Editing an antibody against a bacterial DUF4325 protein

The starting design is an antibody Fv set against a bacterial DUF4325 domain-containing protein. Its heavy-chain loops cover a target strand and the neighbouring loops and helix, while its light-chain loops meet a patch of charged residues. Every structure and binding outcome here is a computational prediction, not a measurement.

Target sequence: MKIDISKFGTTLISRPSGKEAFLAFKSNLVNIVKSETIELDFEKISVLAPAWADEFITPLVRIYGKKVLFLNTENPSVQATLNILKKSKES

Starting design: VH: QVQLVQSGAEVKKPGSSVKVSCKASGYTFSLLSLHWVRQAPGQGLEWMGIINGINDSTYYNQRFKGRVTITADESTSTAYMELSSLRSEDTAVYYCARITIPRKGKHYWGQGTLVTVSS VL: DIVMTQTPLSLSVTPGQPASISCRSSQSLLLDKGDTYLHWYLQKPGQSPQLLIYKVSNRASGVPDRFSGSGSGTDFTLKISRVEAEDVGVYYCMQSLRFPLTFGQGTKLEIK

Folding the sequences together gives this model.
Amino acid sequence: MKIDISKFGTTLISRPSGKEAFLAFKSNLVNIVKSETIELDFEKISVLAPAWADEFITPLVRIYGKKVLFLNTENPSVQATLNILKKSKES
Amino acid sequence: QVQLVQSGAEVKKPGSSVKVSCKASGYTFSLLSLHWVRQAPGQGLEWMGIINGINDSTYYNQRFKGRVTITADESTSTAYMELSSLRSEDTAVYYCARITIPRKGKHYWGQGTLVTVSS
Amino acid sequence: DIVMTQTPLSLSVTPGQPASISCRSSQSLLLDKGDTYLHWYLQKPGQSPQLLIYKVSNRASGVPDRFSGSGSGTDFTLKISRVEAEDVGVYYCMQSLRFPLTFGQGTKLEIK
Repeated sequence: MKIDISKFGTTLISRPSGKEAFLAFKSNLVNIVKSETIELDFEKISVLAPAWADEFITPLVRIYGKKVLFLNTENPSVQATLNILKKSKES
Repeated sequence: QVQLVQSGAEVKKPGSSVKVSCKASGYTFSLLSLHWVRQAPGQGLEWMGIINGINDSTYYNQRFKGRVTITADESTSTAYMELSSLRSEDTAVYYCARITIPRKGKHYWGQGTLVTVSS
Repeated sequence: DIVMTQTPLSLSVTPGQPASISCRSSQSLLLDKGDTYLHWYLQKPGQSPQLLIYKVSNRASGVPDRFSGSGSGTDFTLKISRVEAEDVGVYYCMQSLRFPLTFGQGTKLEIK
């Protein structure tokens, strides 16, 4: 299943809005075959902050693990945030 | 400028394995999603699978799942595709590729690696 | 798996004449109410595939405006308004909506 992250906005900064986005997204997962991958598409994102990502991406990865794939991550803000999340996981 | 440079051509016997490398440069490897695609001589393109550089998650085309293993070594910015139990039908050019929807970048394909399985 | 079907599989064209290639998918390639994940590649003789058109109708960087894409849902078309010698190769449609990524069989374009 492909998810256009920009459906939640293109400037994704605050922790509360990230939590709201995850809760809205989680309710849509009920209709997904559990064996499917989750493809997060960041093509249209202008700003991604670690606070927003920690509320949306972190719990998604905890539930689906290696079935979460990150696509179109060329934006420097997206790269910086994803690196921060990766490094915090490795500690 | 992203570049994908693949290992050289290989000749293999049926039943053996081949491991093709794909070195990425000019980009943060841990954030790449790299695809593997093959093309038998005179035939079309066949998608084999993907590795996600962030968490090393893989997805394989079911046609290859039992025989293909895709791995990555972040320290050398290199991805690997290993195909086991080779058959003559596996003779193909094997590509690594960064398949993205470019607003700011290009799709990048490696130069291809010819694997010949002689029977 | 989403099956991609191209027609024709081979096309022989006089230079300066138009060419048209069809691609049909077994499922809609529209993501919700957003984008449609249908792309066109050209593989020139002896080369790796290169992106021509992404998301139905958007030309990739450096692609001449004689290439255009159209379609929706399950039916797509690549058009070349005036074929040139450099356009020789195999054209593939590809979908990226769902894994596995799938390609059409290819359309070989030759010059008469």

Numbering is sequential along each chain. Each mutant is compared with the parent sequence, meaning the best design so far.

The first mutant combines heavy-chain N52L, I54P and Y59F with light-chain L97R. On the target, N52 touches L69 and hydrogen-bonds to the F70 backbone, I54 rests against F70 and L82, Y59 meets T37, and L97 grazes K2 and E39. If built, would it outbind the parent sequence? Probably not; it is predicted to fall far short. No reliable binding position emerges, so no single edit can be blamed.

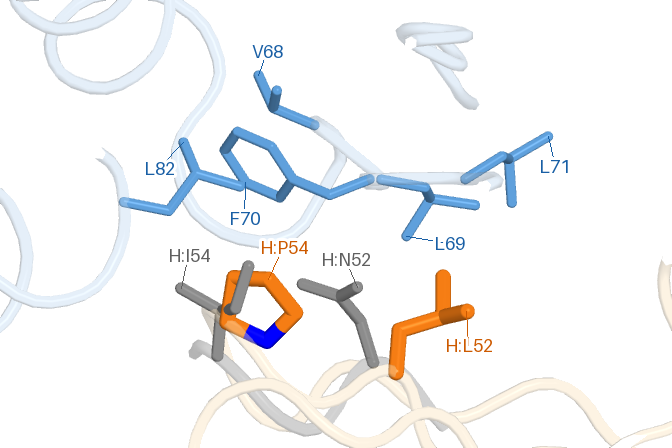
Heavy-chain I54P and N52L near target L69, F70 and L82, with old side chains gray, new ones orange and target residues blue. The close-ups each come from a single predicted structure, whose polar contacts are dashed; the text goes by what most predictions agree on, which may be fewer bonds.

Light-chain S96 bonds through its backbone to target K2, and light-chain F99 lies against target E39 and L69. What do S96T and F99R do to the predicted complex? They weaken it. R99 gains a salt bridge to target E39 and a hydrogen bond to T37, but T96 only brushes K2, and heavy-chain Y59 leaves T37. Those losses may outweigh the gains.

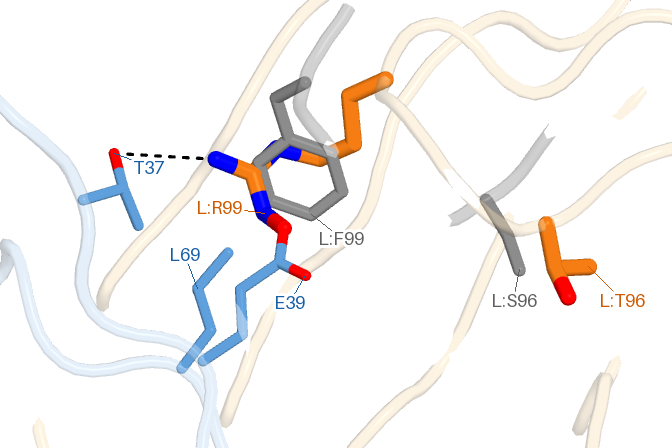
Light-chain F99R and S96T with target T37, E39 and L69.

Heavy-chain N52M and I54E replace two residues that contact target F70. Is binding lost? Yes, predicted binding declines sharply, with no dependable placement. A charge beside hydrophobic target F70 and L82 could be costly, though this pair does not separate the edits.

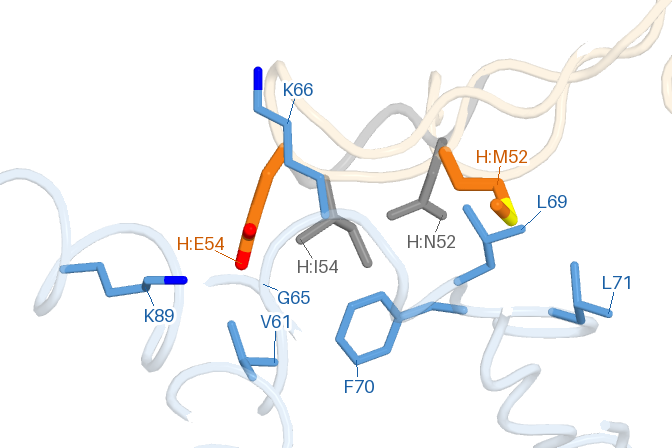
Heavy-chain N52M and I54E, overlaid on the parent pose, near target K66, L69 and F70.

Heavy-chain N55 hydrogen-bonds to the backbone of target V68. Does N55L make the binder less sticky? No, it is predicted to be about equally sticky. Leucine settles against target V61, F70 and K89, perhaps repaying the lost bond with packing. The parent sequence stays.

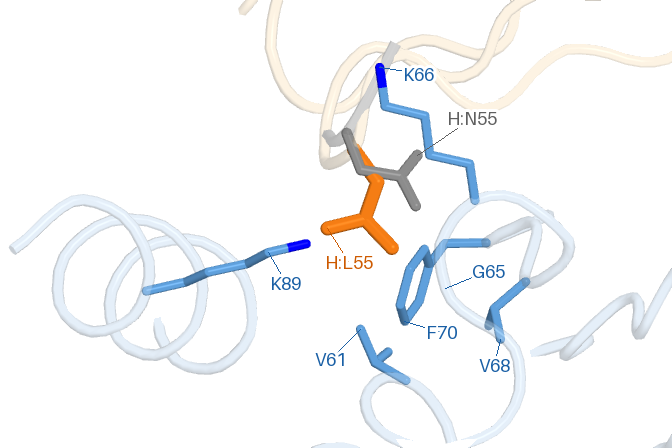
Heavy-chain N55L among target V61, V68, F70 and K89.

Light-chain K33 has no stable target contact. Would K33N beat the parent sequence at binding? Most likely, yes, by the prediction, and it is carried forward. Asparagine hydrogen-bonds to target D4, light-chain D32 pairs with target K7, and heavy-chain R103 meets target K44. The shorter, neutral side chain may let the loop seat better.

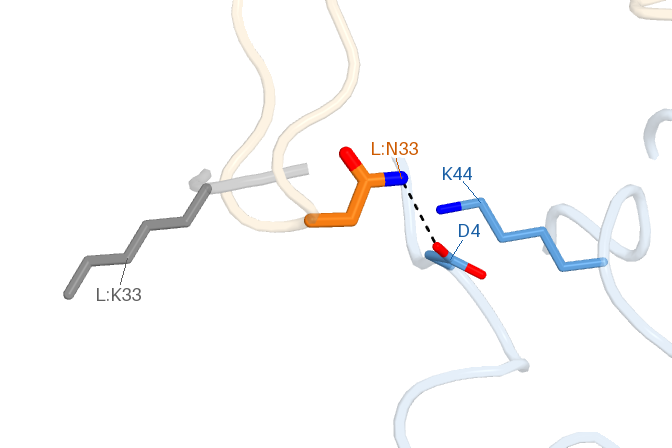
Light-chain K33N near target D4 and K44, with the old binder overlaid on the new pose.

Heavy-chain P102 also lacks a lasting contact. What does P102Y do to the modelled complex? It strengthens it, and joins the parent sequence. Tyrosine lies against target E43, E74 and N75 and hydrogen-bonds to N75. Although heavy-chain R103 loses contacts, the ring seems to cover surface that proline leaves unused.

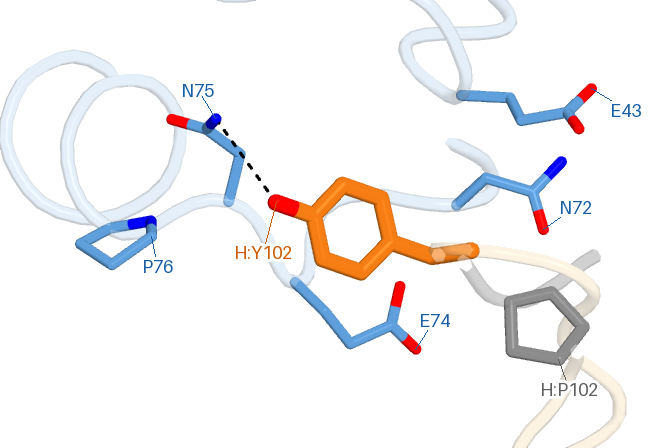
Heavy-chain P102Y beside target E43, E74 and N75.

Heavy-chain L31 touches target Q79, L82 and N83, and its backbone bonds to target T73. Is binding lost with L31F? No, predicted binding is preserved. Phenylalanine makes the same contacts, so its bulk apparently adds little, and leucine stays.

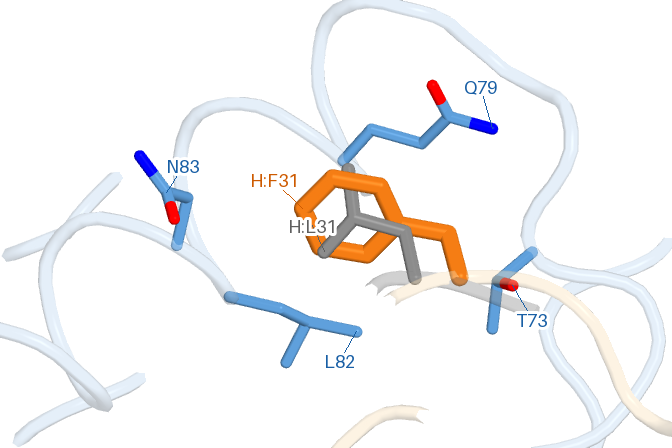
Heavy-chain L31F with target T73, Q79, L82 and N83.

Next come heavy-chain N52W, I54Y, S57W and T100Y. The first three original residues line target K66, V68, L69, F70 and L82, while T100 bonds to target N72 and E74. Does the binder become less sticky? Yes, far less in the prediction, with no trustworthy docking. Four large rings may overcrowd a close fit.

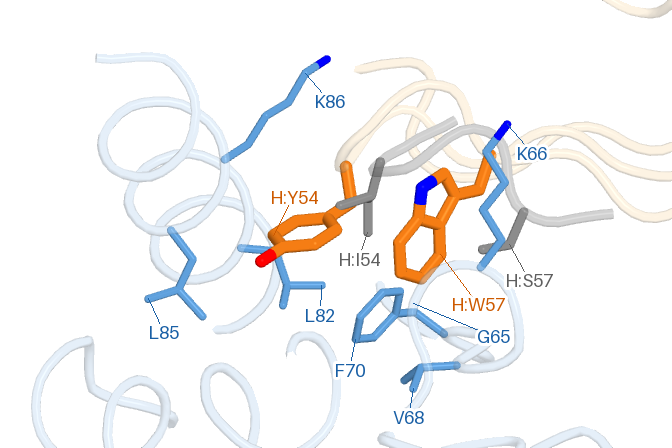
Heavy-chain S57W and I54Y near target K66, F70 and L82.

Light-chain F99N replaces the ring resting on target E39 and L69. Would this mutant bind better than the parent sequence? Probably not; they are predicted to be even, and the edit is dropped. Asparagine hydrogen-bonds to E39, suggesting that a polar contact can stand in for the ring.

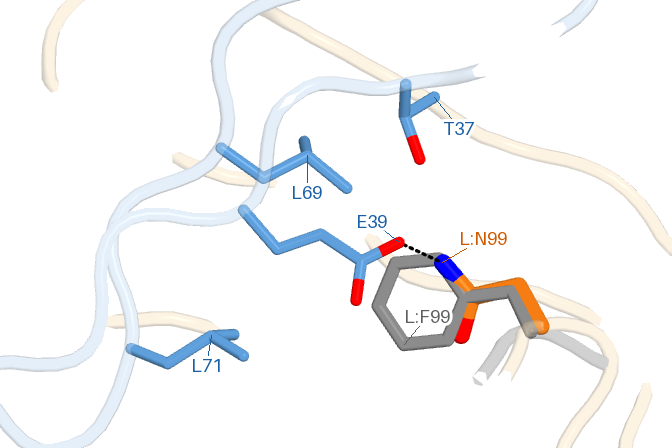
Light-chain F99N beside target E39 and L69.

Heavy-chain T100 bonds to target N72 and E74, while light-chain D32 has no consistent contact in the current parent sequence. What do T100N and D32F do to the complex? They greatly weaken predicted binding. N100 keeps E74 but loses N72, heavy-chain Y102 loses its bond to target N75, and F32 finds no partner. The missing bonds may matter, but neither edit is isolated.

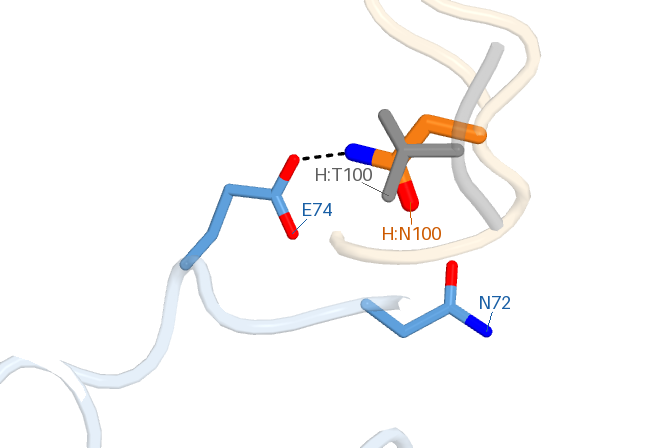
Heavy-chain T100N with target N72 and E74.

Heavy-chain N55D changes the amide bonded to the backbone of target V68. Is binding lost? Yes, computed binding drops steeply, leaving no convincing arrangement. Since leucine is tolerated, the lost bond alone is an unlikely cause. More plausibly, aspartate's negative charge sits badly beside backbone carbonyls and hydrophobic side chains.

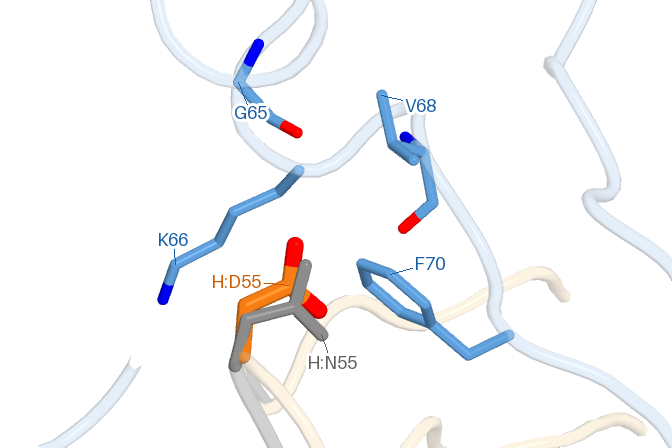
Heavy-chain N55D, overlaid on the parent pose, near target G65, K66 and V68.

Heavy-chain N52 touches target L69 and F70 and bonds to the F70 backbone. Does N52M alone make the binder less sticky? No, it is expected to stick about equally, and is not kept. Methionine trades the bond for packing on target L69, F70 and L71. This points to I54E, or the pairing, in the earlier double mutant, though the parent sequence has since changed.

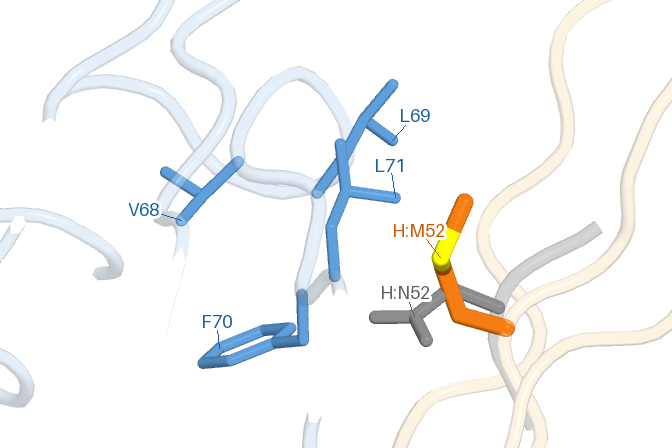
Heavy-chain N52M along target L69, F70 and L71.

Heavy-chain N55D and T100H alter the partners of target V68 and of target N72 and E74, respectively. Would the pair outbind the parent sequence? Probably not; it is predicted to fall far short, without a settled position. N55D does that alone, so histidine's effect is unknown.

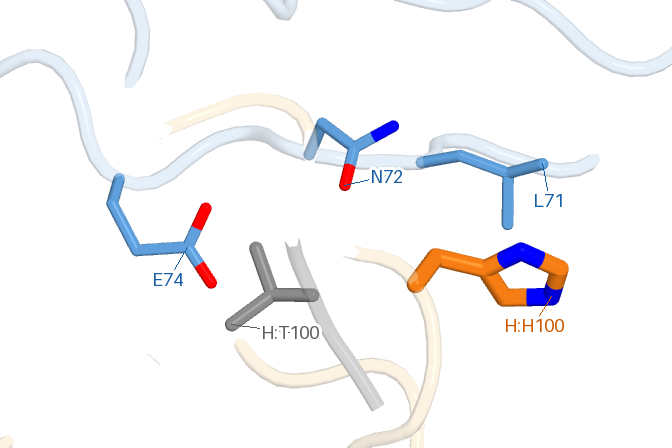
Heavy-chain T100H, overlaid on the parent pose, near target N72 and E74.

Heavy-chain L32 makes no regular contact, and light-chain F99 touches target E39 and L69. What do L32I and F99L do to the predicted complex? They strengthen it, and both are kept. I32 reaches target E74, L99 retains E39, and heavy-chain G53 and N55 gain bonds to target K86 and G65. A subtle reseating may be responsible, with either edit contributing.

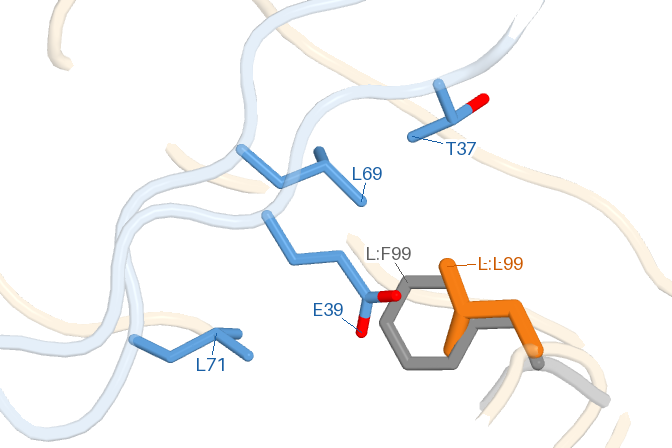
Light-chain F99L near target E39 and L69.

Heavy-chain I101 leans on target E43 and bonds through its backbone to target N72. Is binding lost with I101L? No, modelled binding holds level, and the parent sequence stays. Both contacts persist, as one might expect from a side chain of equal size.

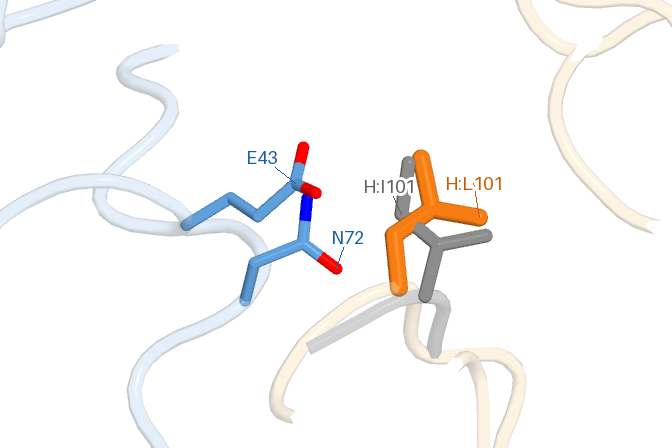
Heavy-chain I101L beside target E43 and N72.

Another mutant joins heavy-chain S33D, N52F and I101V with light-chain Y37R. On the target, S33 and N52 contact F70, I101 meets E43 and N72, and Y37 rests on K2. Does the binder become less sticky? Yes, much less by the prediction, and no credible fit appears. Arginine near K2 or aspartate near the F70 backbone could be repelled, but the causes are entangled.

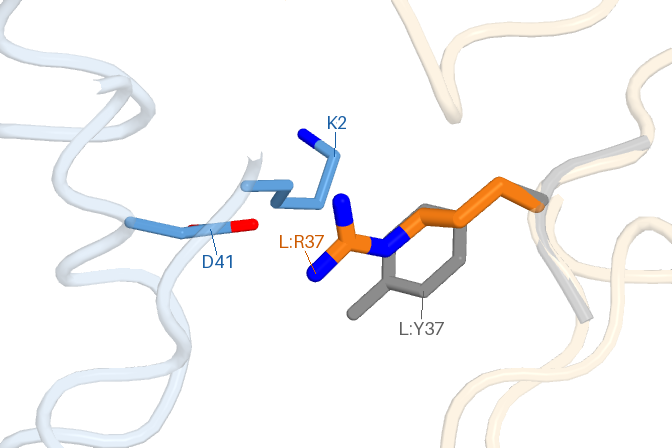
Light-chain Y37R, overlaid on the parent pose, near target K2 and D41.

Now take heavy-chain N52S, I99F and I101L with light-chain L29V. N52 touches target F70 and I101 meets target E43 and N72, while the other two lack steady partners. Would this mutant outbind the parent sequence? Most likely, yes, as computed, and all four edits are kept. S52 touches target L69 and restores the F70 backbone bond, heavy-chain F99 skims N72, L101 keeps its contacts, and V29 stays clear. Small, polar serine may suit the strand, though the credit cannot be divided.

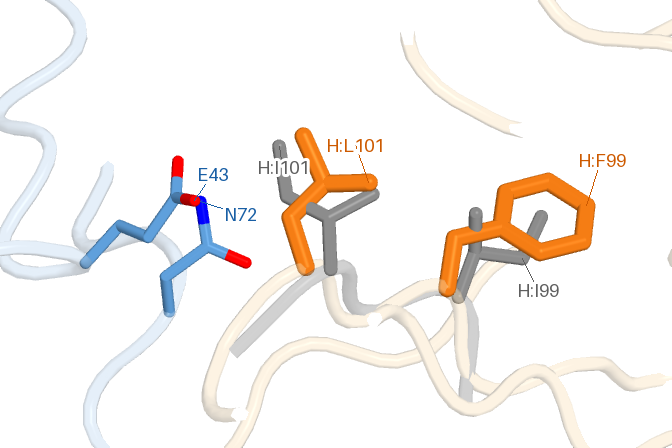
Heavy-chain I101L and I99F with target E43 and N72.

That mutant is the best overall, with a confidently modelled interface and far better predicted binding than the start. It carries heavy-chain L32I, N52S, I99F, I101L and P102Y, and light-chain L29V, K33N and F99L.

Final design: VH: QVQLVQSGAEVKKPGSSVKVSCKASGYTFSLISLHWVRQAPGQGLEWMGIISGINDSTYYNQRFKGRVTITADESTSTAYMELSSLRSEDTAVYYCARFTLYRKGKHYWGQGTLVTVSS VL: DIVMTQTPLSLSVTPGQPASISCRSSQSVLLDNGDTYLHWYLQKPGQSPQLLIYKVSNRASGVPDRFSGSGSGTDFTLKISRVEAEDVGVYYCMQSLRLPLTFGQGTKLEIK

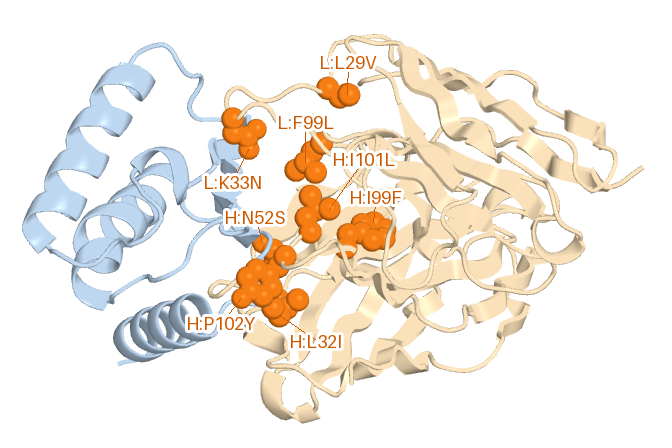
The final complex, with the target pale blue, the binder pale orange and side chains changed from the start as orange spheres.

Along target K66 to F70, the predictions favor small, neutral partners for the backbone, such as heavy-chain S52, N55 and S57, although methionine at 52 or leucine at 55 can substitute packing. Hydrophobic heavy-chain L31 and I54 cover the helix around target L82. Near target N72 to N75, the favored set is heavy-chain I32, a salt bridge from R98, hydrogen-bonding T100, an aliphatic residue at 101 and tyrosine at 102. On the light chain, it is asparagine at 33 facing target D4, with Y37 and S96 holding target K2, while position 99 is more forgiving.

Heavy-chain P102Y and light-chain K33N are the gains shown individually. The predictions argue against negative charge at heavy-chain 55 and probably 54, against crowding several large rings into the heavy-chain contacts, and against assuming that a new salt bridge will pay for contacts lost elsewhere.